# Shaping a minibinder against a DUF2384 domain-containing protein

The target was a DUF2384 domain-containing protein from an Actinomycetota bacterium, and the starting design was a 64-residue minibinder.

Target sequence: MDIKMFALTLNKDIKDVKELRNVMGCTRRVFAQISGVSERNVIRWEEKVVKPNSKSQVRLYKIEELCKILIDIFRTQQKISKWLNTSNKSLNGRTPIKQIISAPSVEEGIDNIIDLLDGYKLGIAS

Starting binder sequence: QLERLRAIARQIEEEIPEIEEERRKGKKEASDDDDFQIILLAAKLRRLIRKLRRVRRAIARLEQ

Here is the predicted structure of the unmutated complex.
């Protein structure tokens, strides 16, 4: 799937959890942690046997925004996954994935990474 | 570049009132189905405000 085409599809309707996870290049277990749900829930979402509830839809919207920025900056899934799993000085040595999981809430954790990436795009020191 | 940051700040400054108006209209209609959209608009607004604050600080530093 073309990453550009994937992003266009997501803008119309956030229905394909598998595509979000494919962009991030992460396991269902890791995706469950950043979404604040069980791994079984992720499996059922990807099999389309259950729809995300309202709280989960907000989290998935934020993950979609994160994926858009990641695609814009890094361009390939391999670079995205590498960056997400590499220790980062701006995060006190945590990986971006670890930063999301360890935040007071997953929403706040995702926002923190979005803000870091927004700073990269703006070319300003944080 | 200072001019690039000023342009970005102007874009964000124009976008914020549009998001606020859209959010106000959604709140007026007071529907359970609209709660999700109101939450998304609030999240988008908070991100834009954070971004504008950082851009303005960068501009101020360059103007010193």
């Amino acid at each position: 799937m073309d990453i550009k085409m994937f992003a266009l599809t997501l803008n119309k309707d956030i229905k394909d959890v598998k595509e979000l996870r494919n962009v991030m290049g992460c396991t269902r277990r890791v995706f469950a942690q950043i979404s604040g749900v069980s791994e079984r829930n992720v499996i059922r979402w990807e099999e389309k046997v259950v729809k995300p509830n309202s709280k989960s839809q907000v989290r998935l919207y934020k993950i979609e925004e994160l994926c858009k920025i990641l695609i814009d900056i890094f361009r390939t899934q391999q670079k995205i996954s590498k960056w997400l799993n590499t220790s980062n000085k701006s995060l006190n040595g945590r990986t971006p994935i670890k930063q999301i999981i360890s935040a007071p809430s997953v929403e706040e954790g995702i926002d923190n990474i979005i803000d870091l990436l927004d700073g990269y795009k703006l070319g300003i020191a944080s | 570049q200072l001019e690039r940051l000023r342009a970005i700040a102007r874009q964000i400054e124009e976008e914020i009132p549009e998001i606020e108006e859209e959010r106000r209209k959604g709140k007026k209609e007071a529907s359970d189905d609209d709660d999700f959209q109101i939450i998304l608009l609030a999240a988008k607004l908070r991100r834009l405000i954070r971004k504008l604050r950082r851009v303005r600080r960068a501009i101020a530093r360059l103007e010193q």

The binder presented two helices. On the second, F36, I39 and L40 gathered around target V58, while R47 and R50 faced an acidic patch formed by target E65, D115 and D118. Farther along, K51, V55 and A58 joined R4, L5 and I8 of the first helix around target L122 and I124.

All structures and effects described here came from a prediction model, and real binding may differ. Each candidate was built from, and compared with, the best design so far, called the incumbent. Residues belong to the binder unless marked as the target's.

## L5F+R47V+A58W

L5 and A58 both rested on target I124. R47 formed salt bridges with target E65 and D118 and lay against target I114.

Computed binding went down sharply, and the model could not place the binder with confidence. Valine cannot pair with acids, and the aromatic rings may have crowded target I124, but these effects could not be separated.

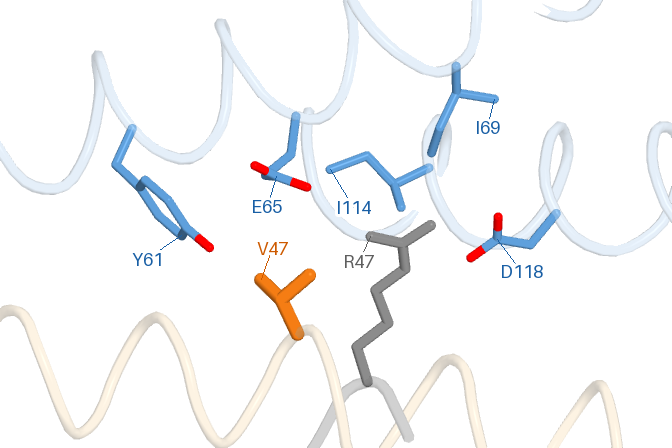
R47V near target E65, I114 and D118, with the old side chain in gray, the new one in orange and target residues in blue. Dashes in these pictures mark polar contacts in a single prediction; the text follows the consensus of the predictions, so the two can differ.

## R4K+R47E+R50E

R4 donated a hydrogen bond to the backbone of target L122. R47 paired with target E65 and D118, and R50 with target D115.

This candidate lost its reliable pose, and computed binding went far down. Charge repulsion was a likely contributor, since the new glutamates would have faced an already negative surface.

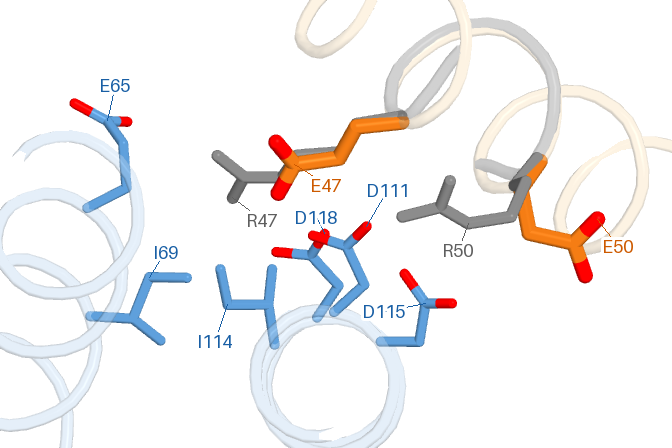
R47E and R50E laid onto the earlier design's pose, near target E65, D115 and D118.

## R4Y+R47Q+R50K

These swaps replaced the same arginines: R4 at the backbone of target L122, and R47 and R50 on the acidic patch.

Again computed binding went down steeply, with no dependable placement. No negative charge had been added, which suggested that polar or even positive substitutes might not be enough, although the tyrosine could also have been responsible.

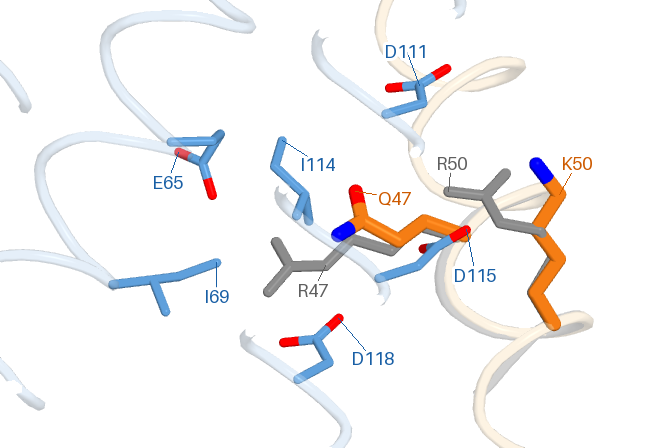
R47Q and R50K superimposed on the earlier design's pose, beside target E65, D115 and D118.

## Q37A

Q37, on the second helix, had no lasting contact with the target.

Computed binding stayed about level, and the starting design remained the incumbent. Alanine made no steady contact either, so the swap apparently neither cost nor offered anything at the interface.

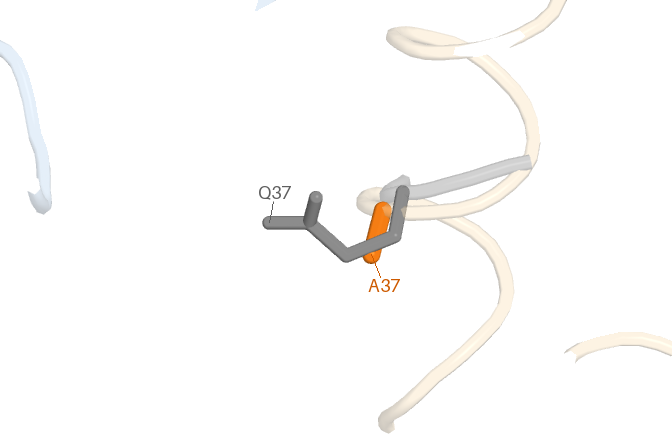
Q37A, with no target residue close enough to be drawn.

## R50Y

R50 lay against target D115 and formed a salt bridge with it.

This swap alone sent computed binding far down and left the pose uncertain. Tyrosine can donate a hydrogen bond, but its rigid, neutral ring probably could not replace a flexible, charged side chain beside an aspartate.

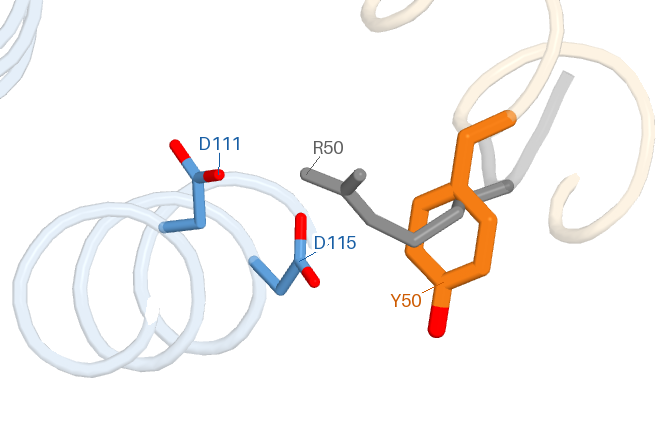
R50Y near target D111 and D115.

## F36R+L40R+R47E

F36 touched target Q57 and V58, L40 touched target V58 and Y61, and R47 bridged target E65 and D118.

Computed binding went down by a wide margin, and no convincing complex emerged. The candidate put charges beside a largely nonpolar spot and reversed the charge facing the acids; either could have disrupted the fit.

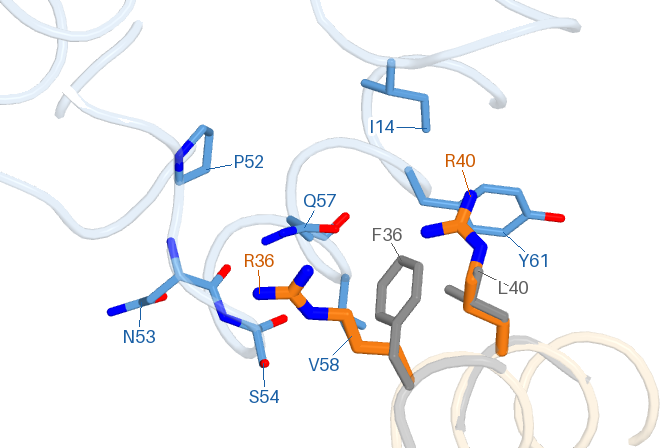
F36R and L40R laid onto the earlier design's pose, near target Q57, V58 and Y61.

## D33E+L48P+K51L

All three positions lay on the second helix. D33 and L48 made no steady target contact, while K51 leaned on target L122.

Computed binding went up, and this candidate became the incumbent. L51 packed against target D118 as well as L122, whereas E33 and P48 stayed clear of the target. The binder shifted, bringing K44 onto target Y61, R54 into a hydrogen bond with the backbone of target A125, and R46 near the like charge of target K62. R47 lost its salt bridge to target E65, and V55 left target L122.

Leucine plausibly suited the nonpolar target L122 better than lysine had. However, proline tends to bend helices and may have driven the shift, so no single swap could be credited.

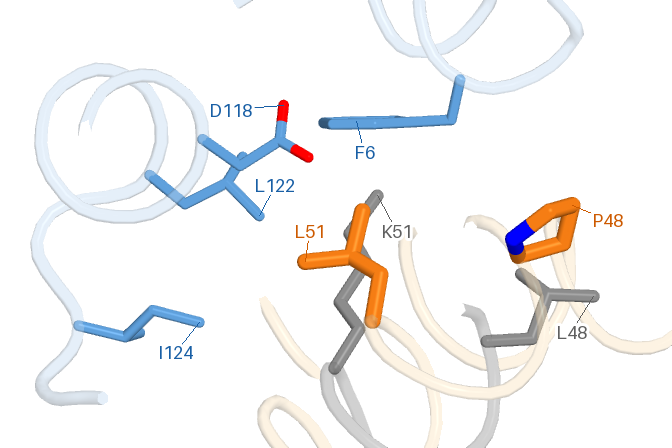
K51L and L48P, with target F6, D118, L122 and I124.

## F36S+L40Y+R47V

In the shifted pose, F36 touched target S54 and Q57, and L40 touched target Y61. R47 lay along target E65 and I114 and paired with target D118.

A large loss followed: computed binding went down and the placement became unreliable. Removing the R47 salt bridge was a plausible cause, though the serine and tyrosine may have contributed.

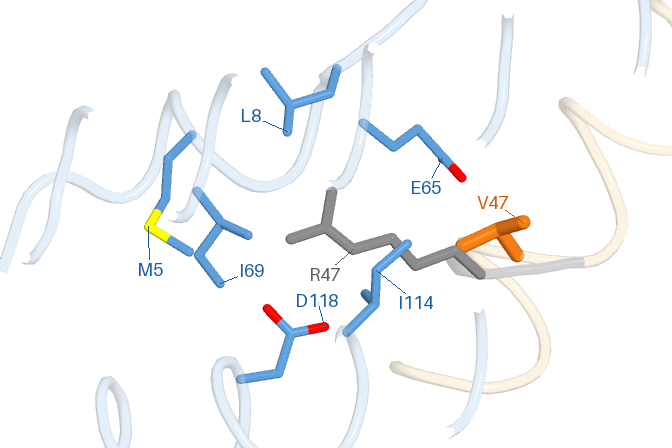
R47V superimposed on the earlier design's pose, near target E65, I114 and D118.

## R4E+L40F+R54T

R4 hydrogen-bonded to the backbone of target L122, and L40 rested on target Y61. R54 bonded to the backbone at target D115 and A125 and touched target S126.

Computed binding went down heavily, and the pose moved. F40 reached target V58 and Y61, and R47 met target I69, but E4 made no steady contact and T54 only grazed target L122 and I124. L5 and I8 also lost their hold on that pair. The arginines' backbone hydrogen bonds may have been securing this end of the interface.

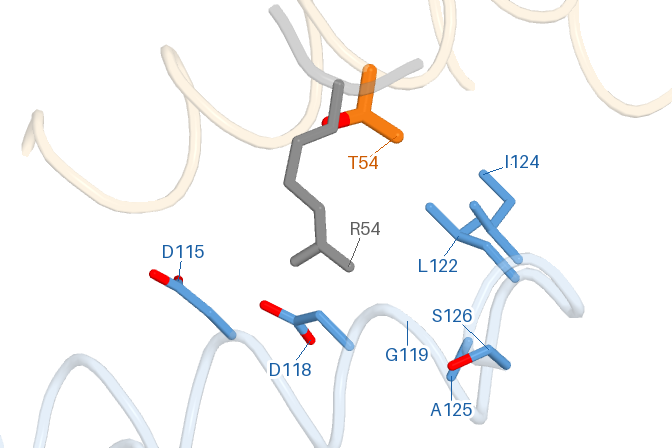
R54T beside target D115, L122, I124 and A125.

## R47S

R47 stretched along target E65 and I114 and formed a salt bridge with target D118.

With only this swap, computed binding went far down and the model found no trustworthy pose. Serine has neither the charge to pair with the acid nor the length to cover the isoleucine, so losing R47 might by itself have explained the earlier declines that included it.

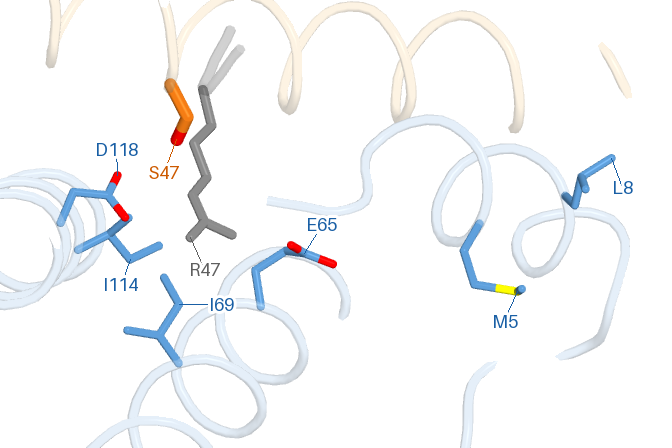
R47S near target E65, I114 and D118.

## E15L+A43V+A58K

E15, on the first helix, brushed target F6. A43 was at the edge of contact with target V58 and Y61, and A58 rested on target I124.

Computed binding was essentially unchanged, so the incumbent stood. L15 and V43 packed more fully against those same neighbors, and K58 still touched target I124. R47 regained its salt bridge to target E65, while L5 left target I124. The contacts did not explain why fuller packing brought no benefit.

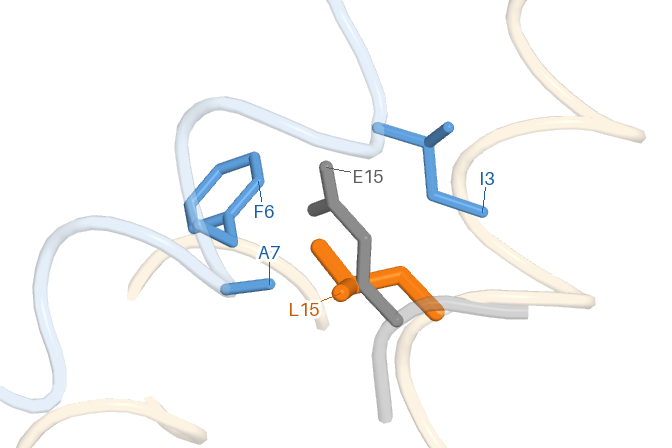
E15L near target I3, F6 and A7.

## Q1R+R47K+A58K

Q1, at the binder's tip, skimmed target L122 and G123. R47 paired with target D118 beside target E65 and I114, and A58 touched target I124.

Computed binding went down markedly, and the binder had no well-supported position. A58K had been tolerated in the previous combination, so suspicion fell on R47K, although Q1R was never tested separately. Lysine keeps the charge but lacks arginine's broad, flat hydrogen-bonding group, which this site may have required.

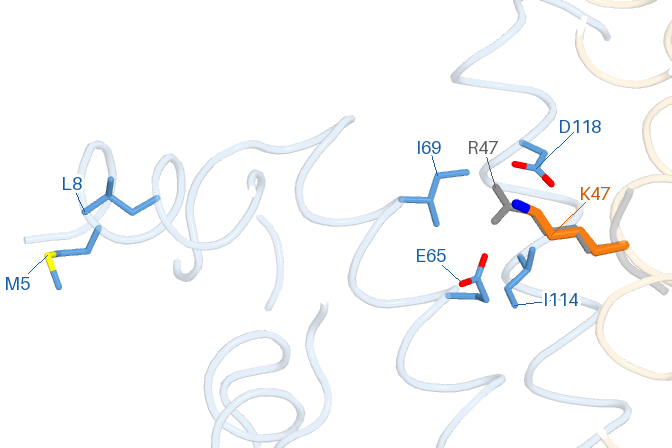
R47K near target E65, I114 and D118.

## F36D

F36, early in the second helix, lay against target S54 and Q57.

The swap made computed binding go up, giving a new incumbent. D36 kept the contact with target S54, A43 settled onto target V58, and R47 recovered its salt bridge to target E65. A smaller, polar residue may have suited these polar neighbors and let the helix seat better. Serine had appeared here only alongside the loss of R47, which could have masked any similar benefit.

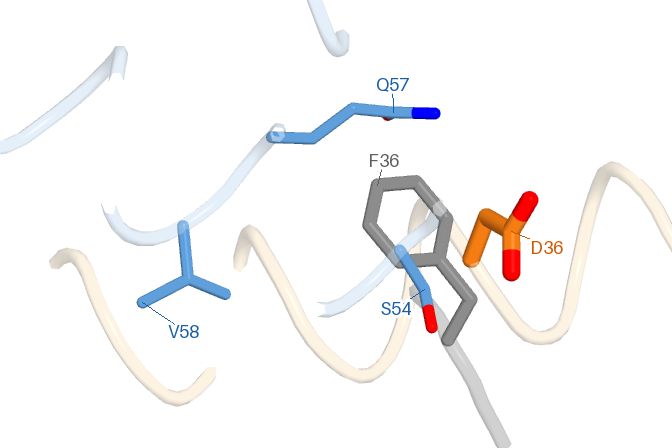
F36D near target S54, Q57 and V58.

## Q11E

Q11, on the first helix, formed a hydrogen bond with the backbone of target I3.

Computed binding held about steady, and the swap was not kept. E11 had no lasting target contact, while R57 gained a hydrogen bond to the backbone of target S126. The original bond was either dispensable or offset by the new one.

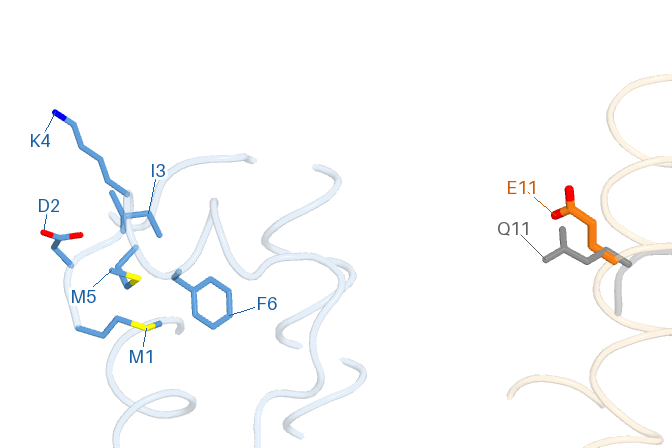
Q11E beside target residues M1 to F6, including I3.

## P17A+D35K+R46Q

P17 on the first helix and D35 on the second had no steady target contacts. R46 sat close to target K62, positive against positive.

Computed binding went up, and all three swaps passed into the incumbent. Q46 hydrogen-bonded to target K62, while A17 and K35 remained out of contact. R50 drew near that same lysine and lost its packing on target D115, though not its salt bridge. L5 and A58 left target I124.

Trading repulsion for a hydrogen bond was the most direct explanation, but replacing proline with alanine could also have steadied the first helix.

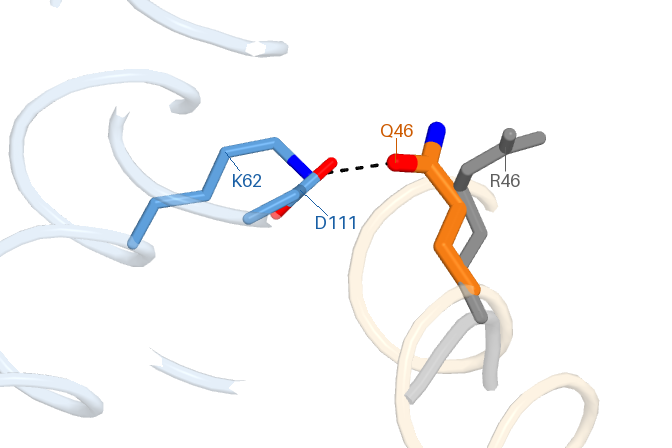
R46Q near target K62 and D111.

## R4V+I12V+R50F

R4 bonded to the backbone of target L122, and I12 lightly touched target F6. R50, though close to target K62, formed salt bridges with target D111 and D115.

Computed binding went down substantially. Neither valine held a target contact, I8 left target L122, and F50 simply rested on target D115. Q46 touched target D111 and R54 gained a salt bridge to target D115, but R47 approached the positive target K121. As with tyrosine, a ring at position 50 probably could not replace the charge pairing, although the other swaps may have added to the loss.

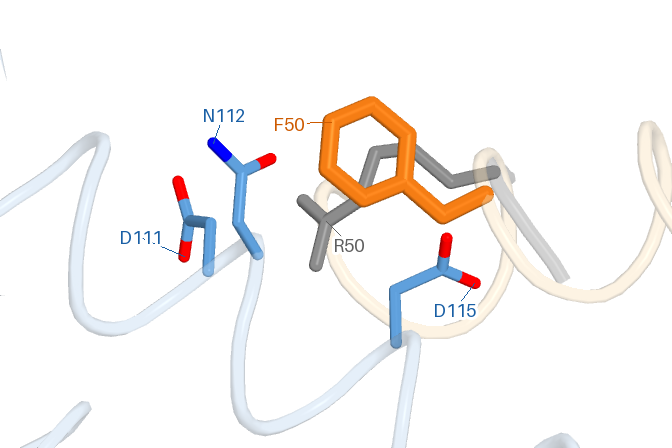
R50F near target D111, N112 and D115.

## R47N+L51I+R54K

R47 bridged target E65 and D118 and lay on target I114. L51 nestled among target F6, D118 and L122. R54 bonded to the backbone at target D115 and A125 and touched target S126.

The candidate's computed binding went far down, and its pose shifted. N47 scarcely reached the arginine's partners, and I51 retained only target D118. K54 kept the backbone bond to target D115, added a salt bridge there and touched target I124, but lost target A125 and S126. L5 returned to target I124, while R50 went from charge pairing with target D115 to merely packing on it. Weakened pairing across the acidic patch was a likely cause, though no swap was isolated.

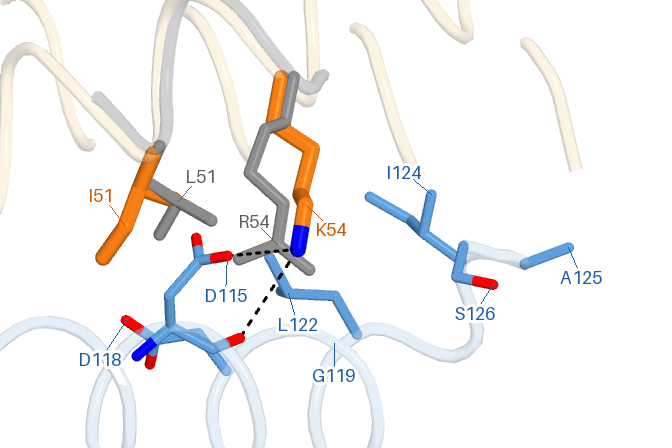
R54K and L51I near target D115, D118, L122 and A125.

## The final design

The best design overall carried P17A+D33E+D35K+F36D+R46Q+L48P+K51L. Its computed binding was far above that of the starting design, and its interface was predicted with confidence.

Final binder sequence: QLERLRAIARQIEEEIAEIEEERRKGKKEASDEDKDQIILLAAKLQRPIRLLRRVRRAIARLEQ

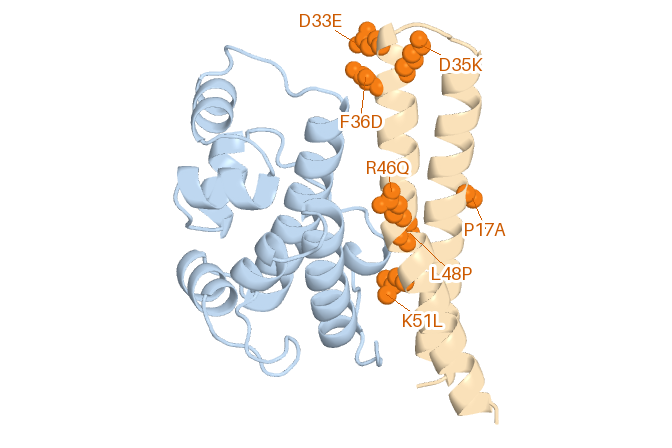
The whole final complex, with the target in pale blue, the binder in pale orange and side chains that differ from the start as orange spheres.

## What this target wants from a binder

Above all, the predictions favored arginines on the target's acidic patch: R47 against target E65, I114 and D118, and R50 against target D111 and D115. Single swaps supported both, and every candidate that replaced either lost much of its computed binding, even when the substitute was lysine. Arginines at positions 4 and 54 also appeared useful for reaching the backbone at target L122, D115 and A125, though they were changed only in combinations.

Around that core, the favored design placed nonpolar side chains on nonpolar partners: I8 and L51 on target L122, A43 on target V58, and L40 on target Y61, alongside the stem of K44. Aspartate was preferred to phenylalanine at position 36, beside target S54. A neutral hydrogen-bonding residue seemed to suit position 46, facing target K62, although that evidence, like the case for L51, came from combined swaps.

The predictions argued against acidic, short or aromatic replacements for the central arginines, and more tentatively against a positive charge at position 46. Extra nonpolar bulk at positions 15 and 43 brought no evident gain in the combination tried.